Student: The target is UPF0201 protein PAE1632 from Thermoprotei.

Target sequence: MRVEAIVEVRMTEDRGKVLKALENVFTPMRIEERQSDMGTILVATCEGHKCLEKLRSAIWRQGIQDAARSVISRGIVGEDTVVFSVNKQAAYVGVVSFVTEAGESPLGPITFTVKTNDVRQFIDWLAPRTYRGRVYYEAPPPD

Starting minibinder: NMSEEEEKEFEQIKIFGKALHEMGFDFDDVIENPEKQEEVIEKVLEKLIKEGKFDKKTAEELKELIKEILEENAKQ

Modelled complex:
């Protein structure tokens, strides 16, 4: 499993705070910086399911597994890829809020691109279905 | 906040879910294919009875609870 997380540091933003927002929901192995017309782009990459353990823990703590599953499932691309985004300001305070419409994150979201051998197992591991607010099947970590 | 009965029911649901996946099914397959739902649930429960996890009365009660769960999830 390979994960890429992309986030902009707008010219009006503090790079340290944007990095904290990223690190609250992701465990990067490498971060590359690219320049854009609006500021800097942080391109963070990591391999393995442990990259997303912070994101998973936040989703489960907030009890939003069903909502996350719905959004993430709509982000499936081809047979091996999932793309989804979260609000950068919410991530800064340790809260996961999915971005599904343009304009919901005016300073740009954190966008995850996940490549995995089994998209269904990945989604089941990250955002399982619940009943009365409780998870009733815990998938093994994905590859 | 949950009663003892609710905790027991939830634990039974988790045992069912694990067995379902071990047999090569998953909840999405069953939700999306309601015409096969009864058959799949019965196959999983029969396996669990054979393994000594549930008696027949418990399995019948759990069957109705599983159907409720799948119906609720299908509405989401």
């Amino acid at each position: 499993m390979r994960v890429e997380a992309i986030v902009e540091v707008r010219m009006t933003e503090d790079r340290g705070k944007v990095l904290k927002a990223l690190e609250n929901v992701f465990t990067p192995m490498r971060i590359e910086e690219r320049q854009s017309d609006m500021g800097t782009i942080l391109v963070a990459t990591c391999e393995g399911h442990k990259c997303l353990e912070k994101l998973r823990s936040a989703i489960w703590r907030q009890g939003i597994q069903d909502a996350a599953r719905s959004v993430i499932s709509r982000g499936i691309v081809g047979e091996d890829t999932v793309v989804f985004s979260v609000n950068k300001q919410a991530a800064y305070v340790g809260v996961v809020s999915f971005v599904t419409e343009a304009g919901e994150s005016p300073l740009g979201p954190i966008t995850f691109t996940v490549k995995t051998n089994d998209v269904r197992q990945f989604i089941d591991w990250l955002a399982p279905r619940t009943y009365r607010g409780r998870v009733y099947y815990e998938a093994p970590p994905p590859d | 906040n949950m009663s003892e009965e609710e905790e027991k029911e939830f634990e039974q649901i988790k045992i069912f879910g694990k067995a379902l996946h071990e047999m090569g099914f998953d909840f999405d397959d069953v939700i999306e294919n309601p015409e096969k739902q009864e058959e799949v649930i019965e196959k999983v429960l029969e396996k669990l009875i054979k393994e000594g996890k549930f008696d027949k009365k418990t399995a019948e009660e759990l069957k109705e609870l599983i159907k409720e769960i799948l119906e609720e999830n299908a509405k989401q």

All structures and effects on binding here are computed estimates, with no experimental test behind them.

What does F10L do in the binder's first helix?

Tutor: It is predicted to be harmless, with no real gain. The phenylalanine lies against target loop residues R134, V135 and Y136. The smaller leucine keeps R134 and Y136 but lets go of V135, while binder K14 gains a salt bridge to target E138. An aromatic ring seems dispensable here, and the starting design remains the baseline.

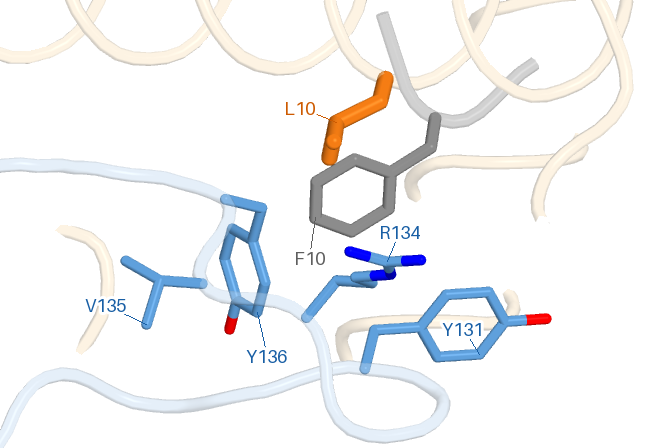
F10L beside target Y131, R134, V135 and Y136, with the old side chain gray, the new one orange and target residues blue. Dashes in these pictures mark polar contacts in a single prediction; the text follows the consensus of the predictions, so the two can differ.

Student: What about K14E+I69E, in helices 1 and 4?

Tutor: This variant ranks worse and is dropped. In the baseline, binder K14 rests on target Y136, and binder I69 on Y131 and Y136. The variant cannot be placed reliably, so its contacts are unknown. Negative charges may be poor partners for these tyrosine rings, but either edit could be responsible.

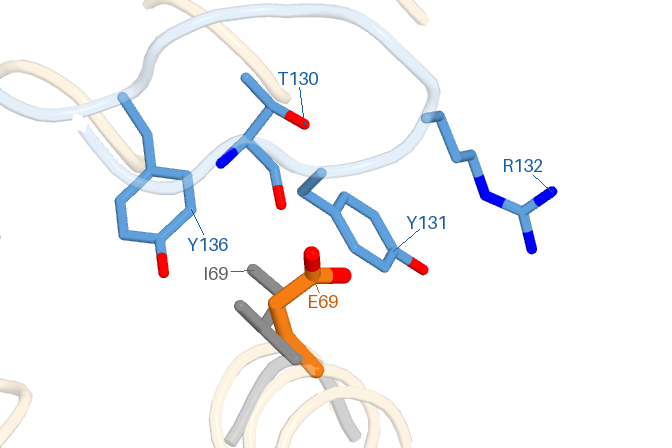
I69E near target T130, Y131, R132 and Y136, with the variant laid onto the earlier design's pose.

Student: And G17V+N73H, in the same helices?

Tutor: The pair is predicted to bind more tightly and becomes the baseline. Glycine hardly reaches target Y137, whereas valine supplies a nonpolar side chain against both Y136 and Y137. Histidine keeps the asparagine's packing on target R129 and hydrogen bond to Y136, but loses its bond to the T130 backbone. Binder D29, I69 and Q76 also lose contact with target R120, Y136 and D66, respectively. Covering the tyrosines plausibly outweighs these losses, though neither edit is tried alone.

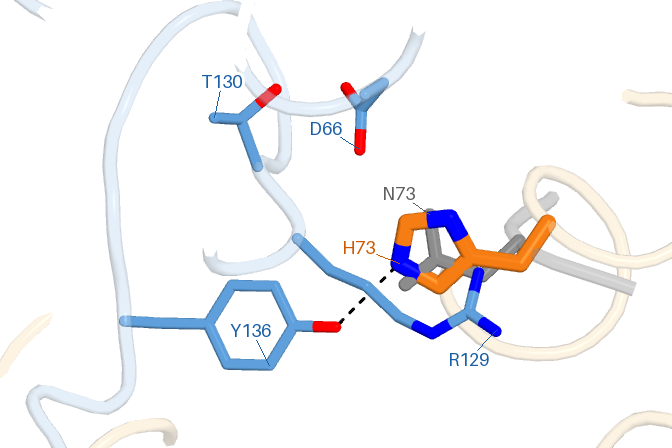
N73H with target D66, R129, T130 and Y136.

Student: How does F10W+E72S fare?

Tutor: It ranks about level, so the baseline stays. Tryptophan retains target R134 and Y136 and trades V135 for Y131. In helix 4, serine touches target Y131 just as the glutamate does, and binder I69 regains Y136. The larger ring appears to redistribute the packing without a net benefit.

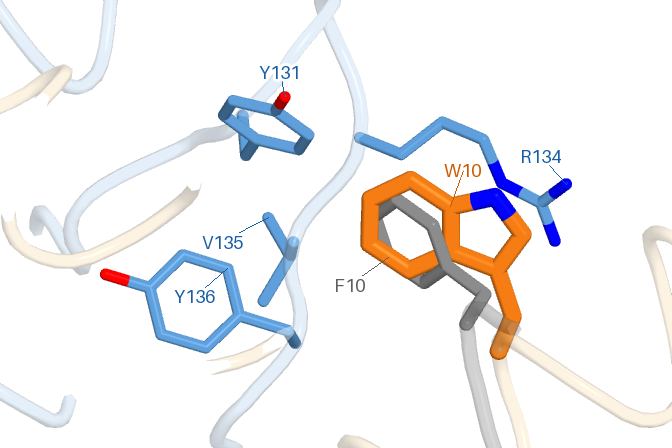
F10W among target Y131, R134, V135 and Y136.

Student: What happens with E72Q alone?

Tutor: The predicted binding is essentially unchanged, and the edit is not kept. Glutamine has glutamate's shape without its charge and still leans on target Y131, suggesting that this contact needs no acid. Meanwhile, the salt bridge to target R120 passes from binder D26 to D28.

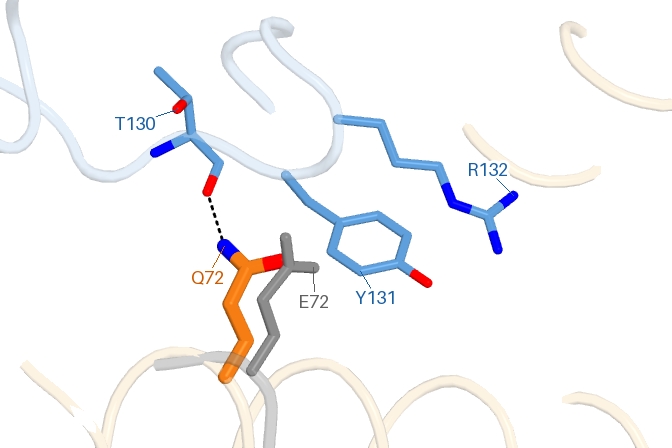
E72Q next to target T130, Y131 and R132.

Student: And Q76N, at the binder's C-terminus?

Tutor: It ranks much the same and is set aside. The glutamine only grazes target D66, and the shorter asparagine has no lasting contact, so there is probably little to lose.

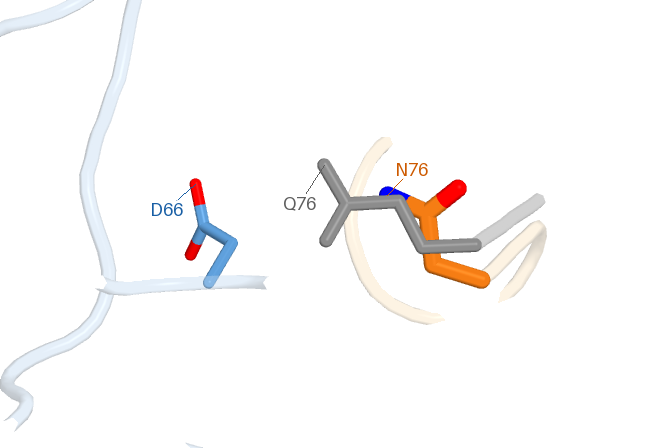
Q76N and target D66.

Student: What does I31M do in helix 2?

Tutor: This edit is predicted to be neutral, leaving the baseline as it is. Both the branched isoleucine and the flexible methionine sit against target R129. Arginine has a hydrocarbon stretch below its charged tip, which either side chain could cover.

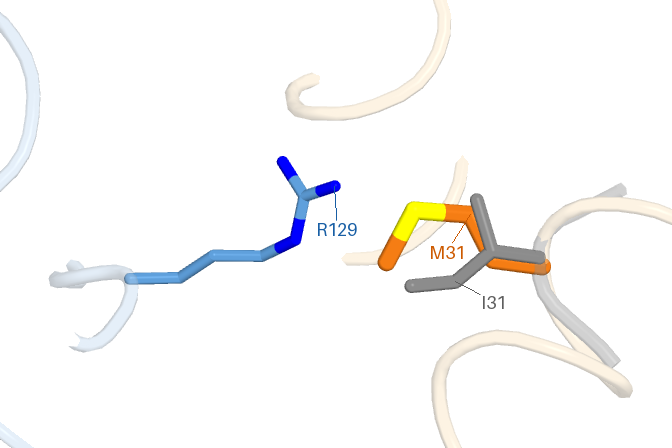
I31M beside target R129, with the old binder laid onto the new pose.

Student: What about K18N in helix 1?

Tutor: The ranking hardly moves, so the lysine stays. Both residues merely brush target Y137, and neither length nor positive charge seems to matter much at this edge.

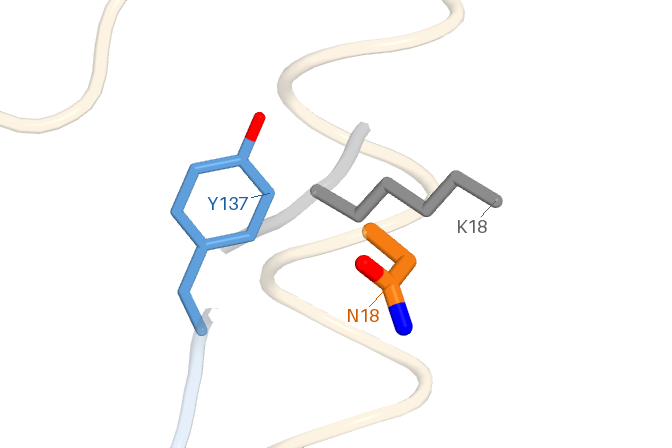
K18N near target Y137.

Student: And I66M in helix 4?

Tutor: That variant is a better predicted binder and takes over as the baseline. Neither isoleucine nor methionine touches the target consistently, so the contacts don't explain the gain. A change in the binder's own packing is possible, but that is conjecture.

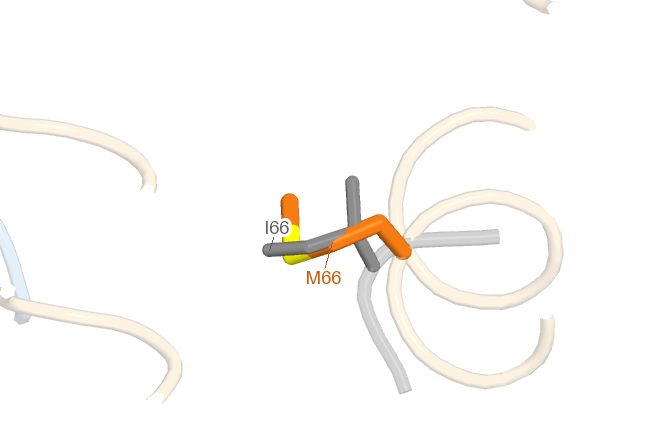
I66M, with no target residue close enough to be drawn.

Student: How does E6V+F27Y, in helices 1 and 2, compare?

Tutor: It is a poorer predicted binder and is discarded. Tyrosine keeps the phenylalanine's packing on target Y136 and adds a hydrogen bond to it. Position 6 swaps a faint contact with target R132 for an equally faint one with R134. Binder F10 shifts from target V135 to Y131, while binder M2 loses R134 and H21 loses Y137. These losses along helix 1 may outweigh the new bond, though they cannot be assigned to either edit.

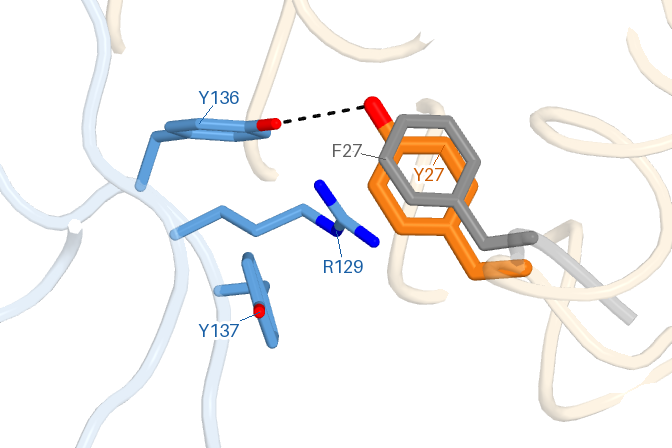
F27Y with target R129, Y136 and Y137.

Student: What about E6D+I31L?

Tutor: Together they are predicted to be harmful, and the baseline holds. The shorter aspartate gives up the glutamate's light touch on target R132. Leucine scarcely reaches target R129, where isoleucine packs, although binder F27 now meets that arginine. Even conservative swaps alter reach and branching, and either retreat could account for the decline.

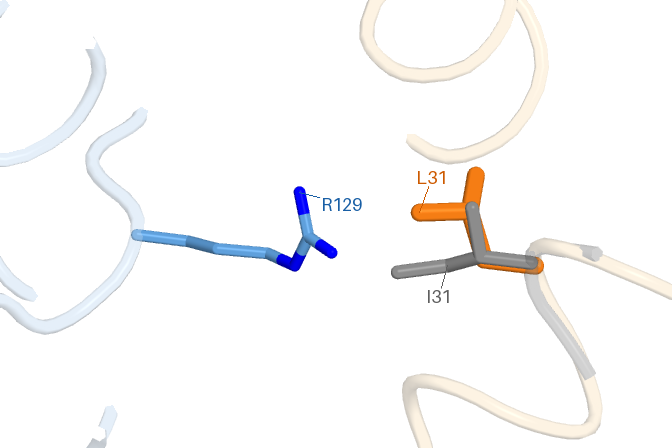
I31L beside target R129.

Student: What does F27E do?

Tutor: It ranks better, giving a new baseline. Glutamate preserves the packing on target Y136, adds a hydrogen bond to it and lies against R129. An acid plausibly suits this spot because it can accept a bond from the tyrosine hydroxyl while sitting by a positive charge. Elsewhere, binder E6 and D29 form salt bridges with target R132 and R120, respectively, and binder E9 hydrogen bonds to Y131. The benefit may therefore extend beyond the edited position.

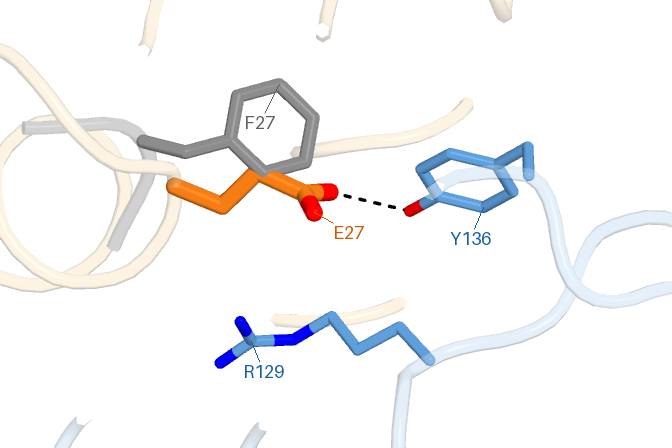
F27E with target R129 and Y136.

Student: And F10L+I69L?

Tutor: This variant is predicted to bind more tightly, and both edits enter the baseline. Binder L10 keeps target R134 and exchanges V135 and Y136 for Y131. Position 69 moves the opposite way, from Y131 to Y136. Binder M2 and E9 gain packing on Y131, and E6 on R132, while I31 leaves R129. The leucines may share the tyrosine surface more effectively. F10L alone makes no difference in the starting design, so the gain could come from I69L, the pairing or the changed background.

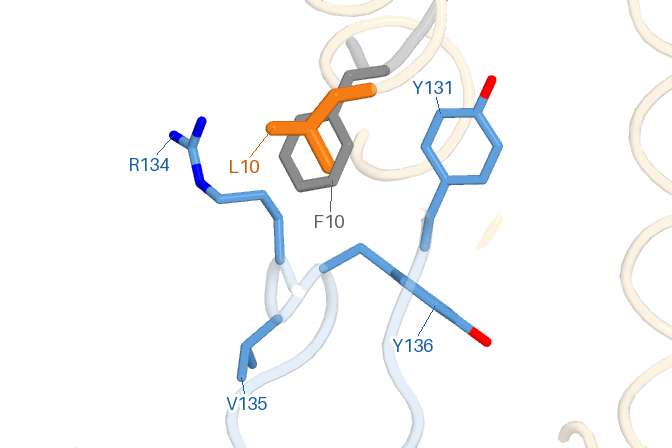
F10L among target Y131, R134, V135 and Y136.

Student: What happens with D28M+L65F, in helices 2 and 4?

Tutor: It ranks far worse and is not adopted. Binder D28 forms salt bridges with target R69 and R129 and packs against R120, despite the like charge of target D124 nearby. Methionine retains only the R120 packing. Phenylalanine at 65 makes fuller contact with target Y131 than leucine does. Losing the salt bridges is the likelier cause, though the bulkier ring could contribute.

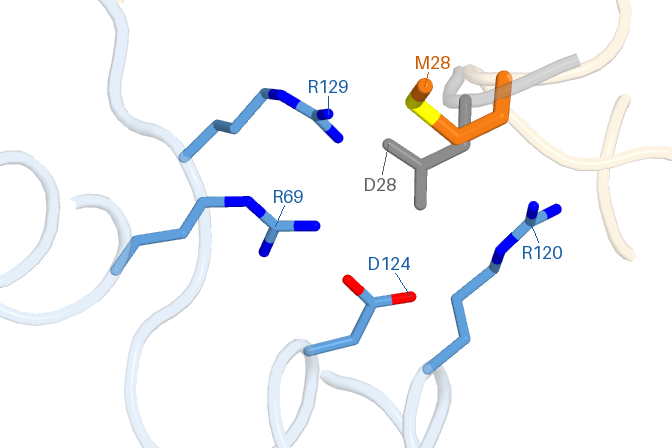
D28M with target R69, R120, D124 and R129.

Student: How about E27R+D28Q in helix 2?

Tutor: The result is a much poorer predicted binder, so the baseline stands. Arginine at 27 pairs with target D124, but loses the glutamate's hold on Y136 and puts a positive charge near R129. Glutamine at 28 touches target R120 without the salt bridges to R69 and R129. Binder L65 gains packing on Y131, and H73 a backbone hydrogen bond with R129, to no avail. Both variants that remove D28 fall sharply, which suggests its charge matters, though each carries a second edit.

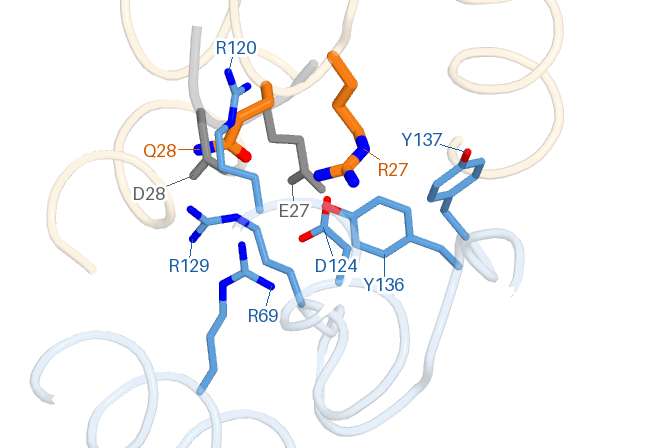
E27R and D28Q with target R69, R120, D124, R129, Y136 and Y137.

Student: And L10Y+D26S?

Tutor: It ranks on a par with the baseline and is not carried forward. Tyrosine keeps target Y131 and R134, adds V135 and Y136, and hydrogen bonds to the V135 backbone. Serine, in the binder loop before helix 2, loses the aspartate's salt bridge to target R120, and binder M2 slips off Y131. The effects may cancel, or both may be small.

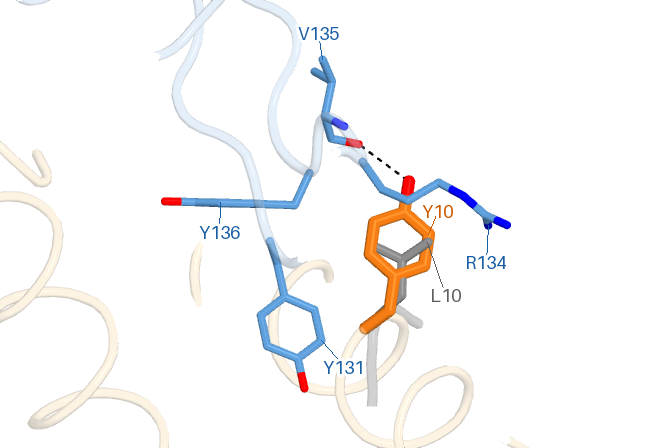
L10Y among target Y131, R134, V135 and Y136.

Student: Which design comes out best overall?

Tutor: The one carrying F10L+G17V+F27E+I66M+I69L+N73H. It ranks far better than the start, and its interface is modeled with confidence.

Final sequence: NMSEEEEKELEQIKIFVKALHEMGFDEDDVIENPEKQEEVIEKVLEKLIKEGKFDKKTAEELKELMKELLEEHAKQ

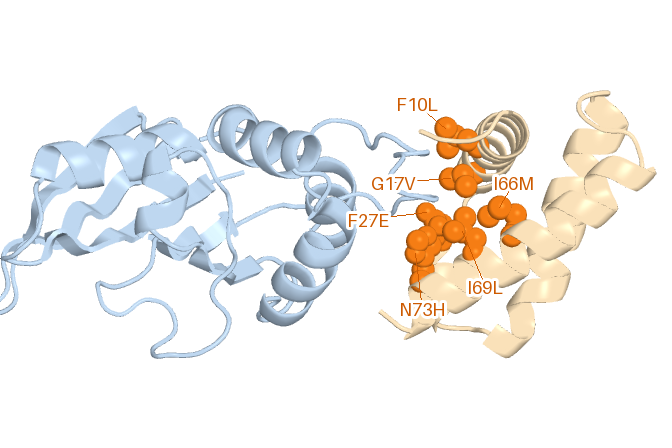
The whole final complex, with the target pale blue, the binder pale orange and side chains that differ from the start as orange spheres.

Student: So what does this target want from a binder?

Tutor: The predictions favor nonpolar cover for the target's loop tyrosines, Y131, Y136 and Y137. Binder L10, I13, V17 and L69 provide it, supported by M2, K14 and H21. Position 10 accepts leucine or an aromatic residue, with no evident reward for bulk. Binder E27 and H73 hydrogen bond to Y136 and rest against R129, while E9 bonds to Y131.

They also favor acids facing the target's arginines. The strongest case is at binder E27 and D28, with D28 bridging target R69 and R129. Binder D26, D29 and E32 meet R120, E6 meets R132, and E7 meets R134. Methionine is preferred at binder position 66 for reasons the interface doesn't reveal, while positions 18, 72 and 76 look tolerant.

The edits to avoid are inferred from pairs: removing the charge at binder 28, reversing it at 27, placing acids at both 14 and 69, and replacing E6 alongside F27Y or I31L. An added hydrogen bond or salt bridge does not ensure tighter predicted binding when existing contacts are lost with it.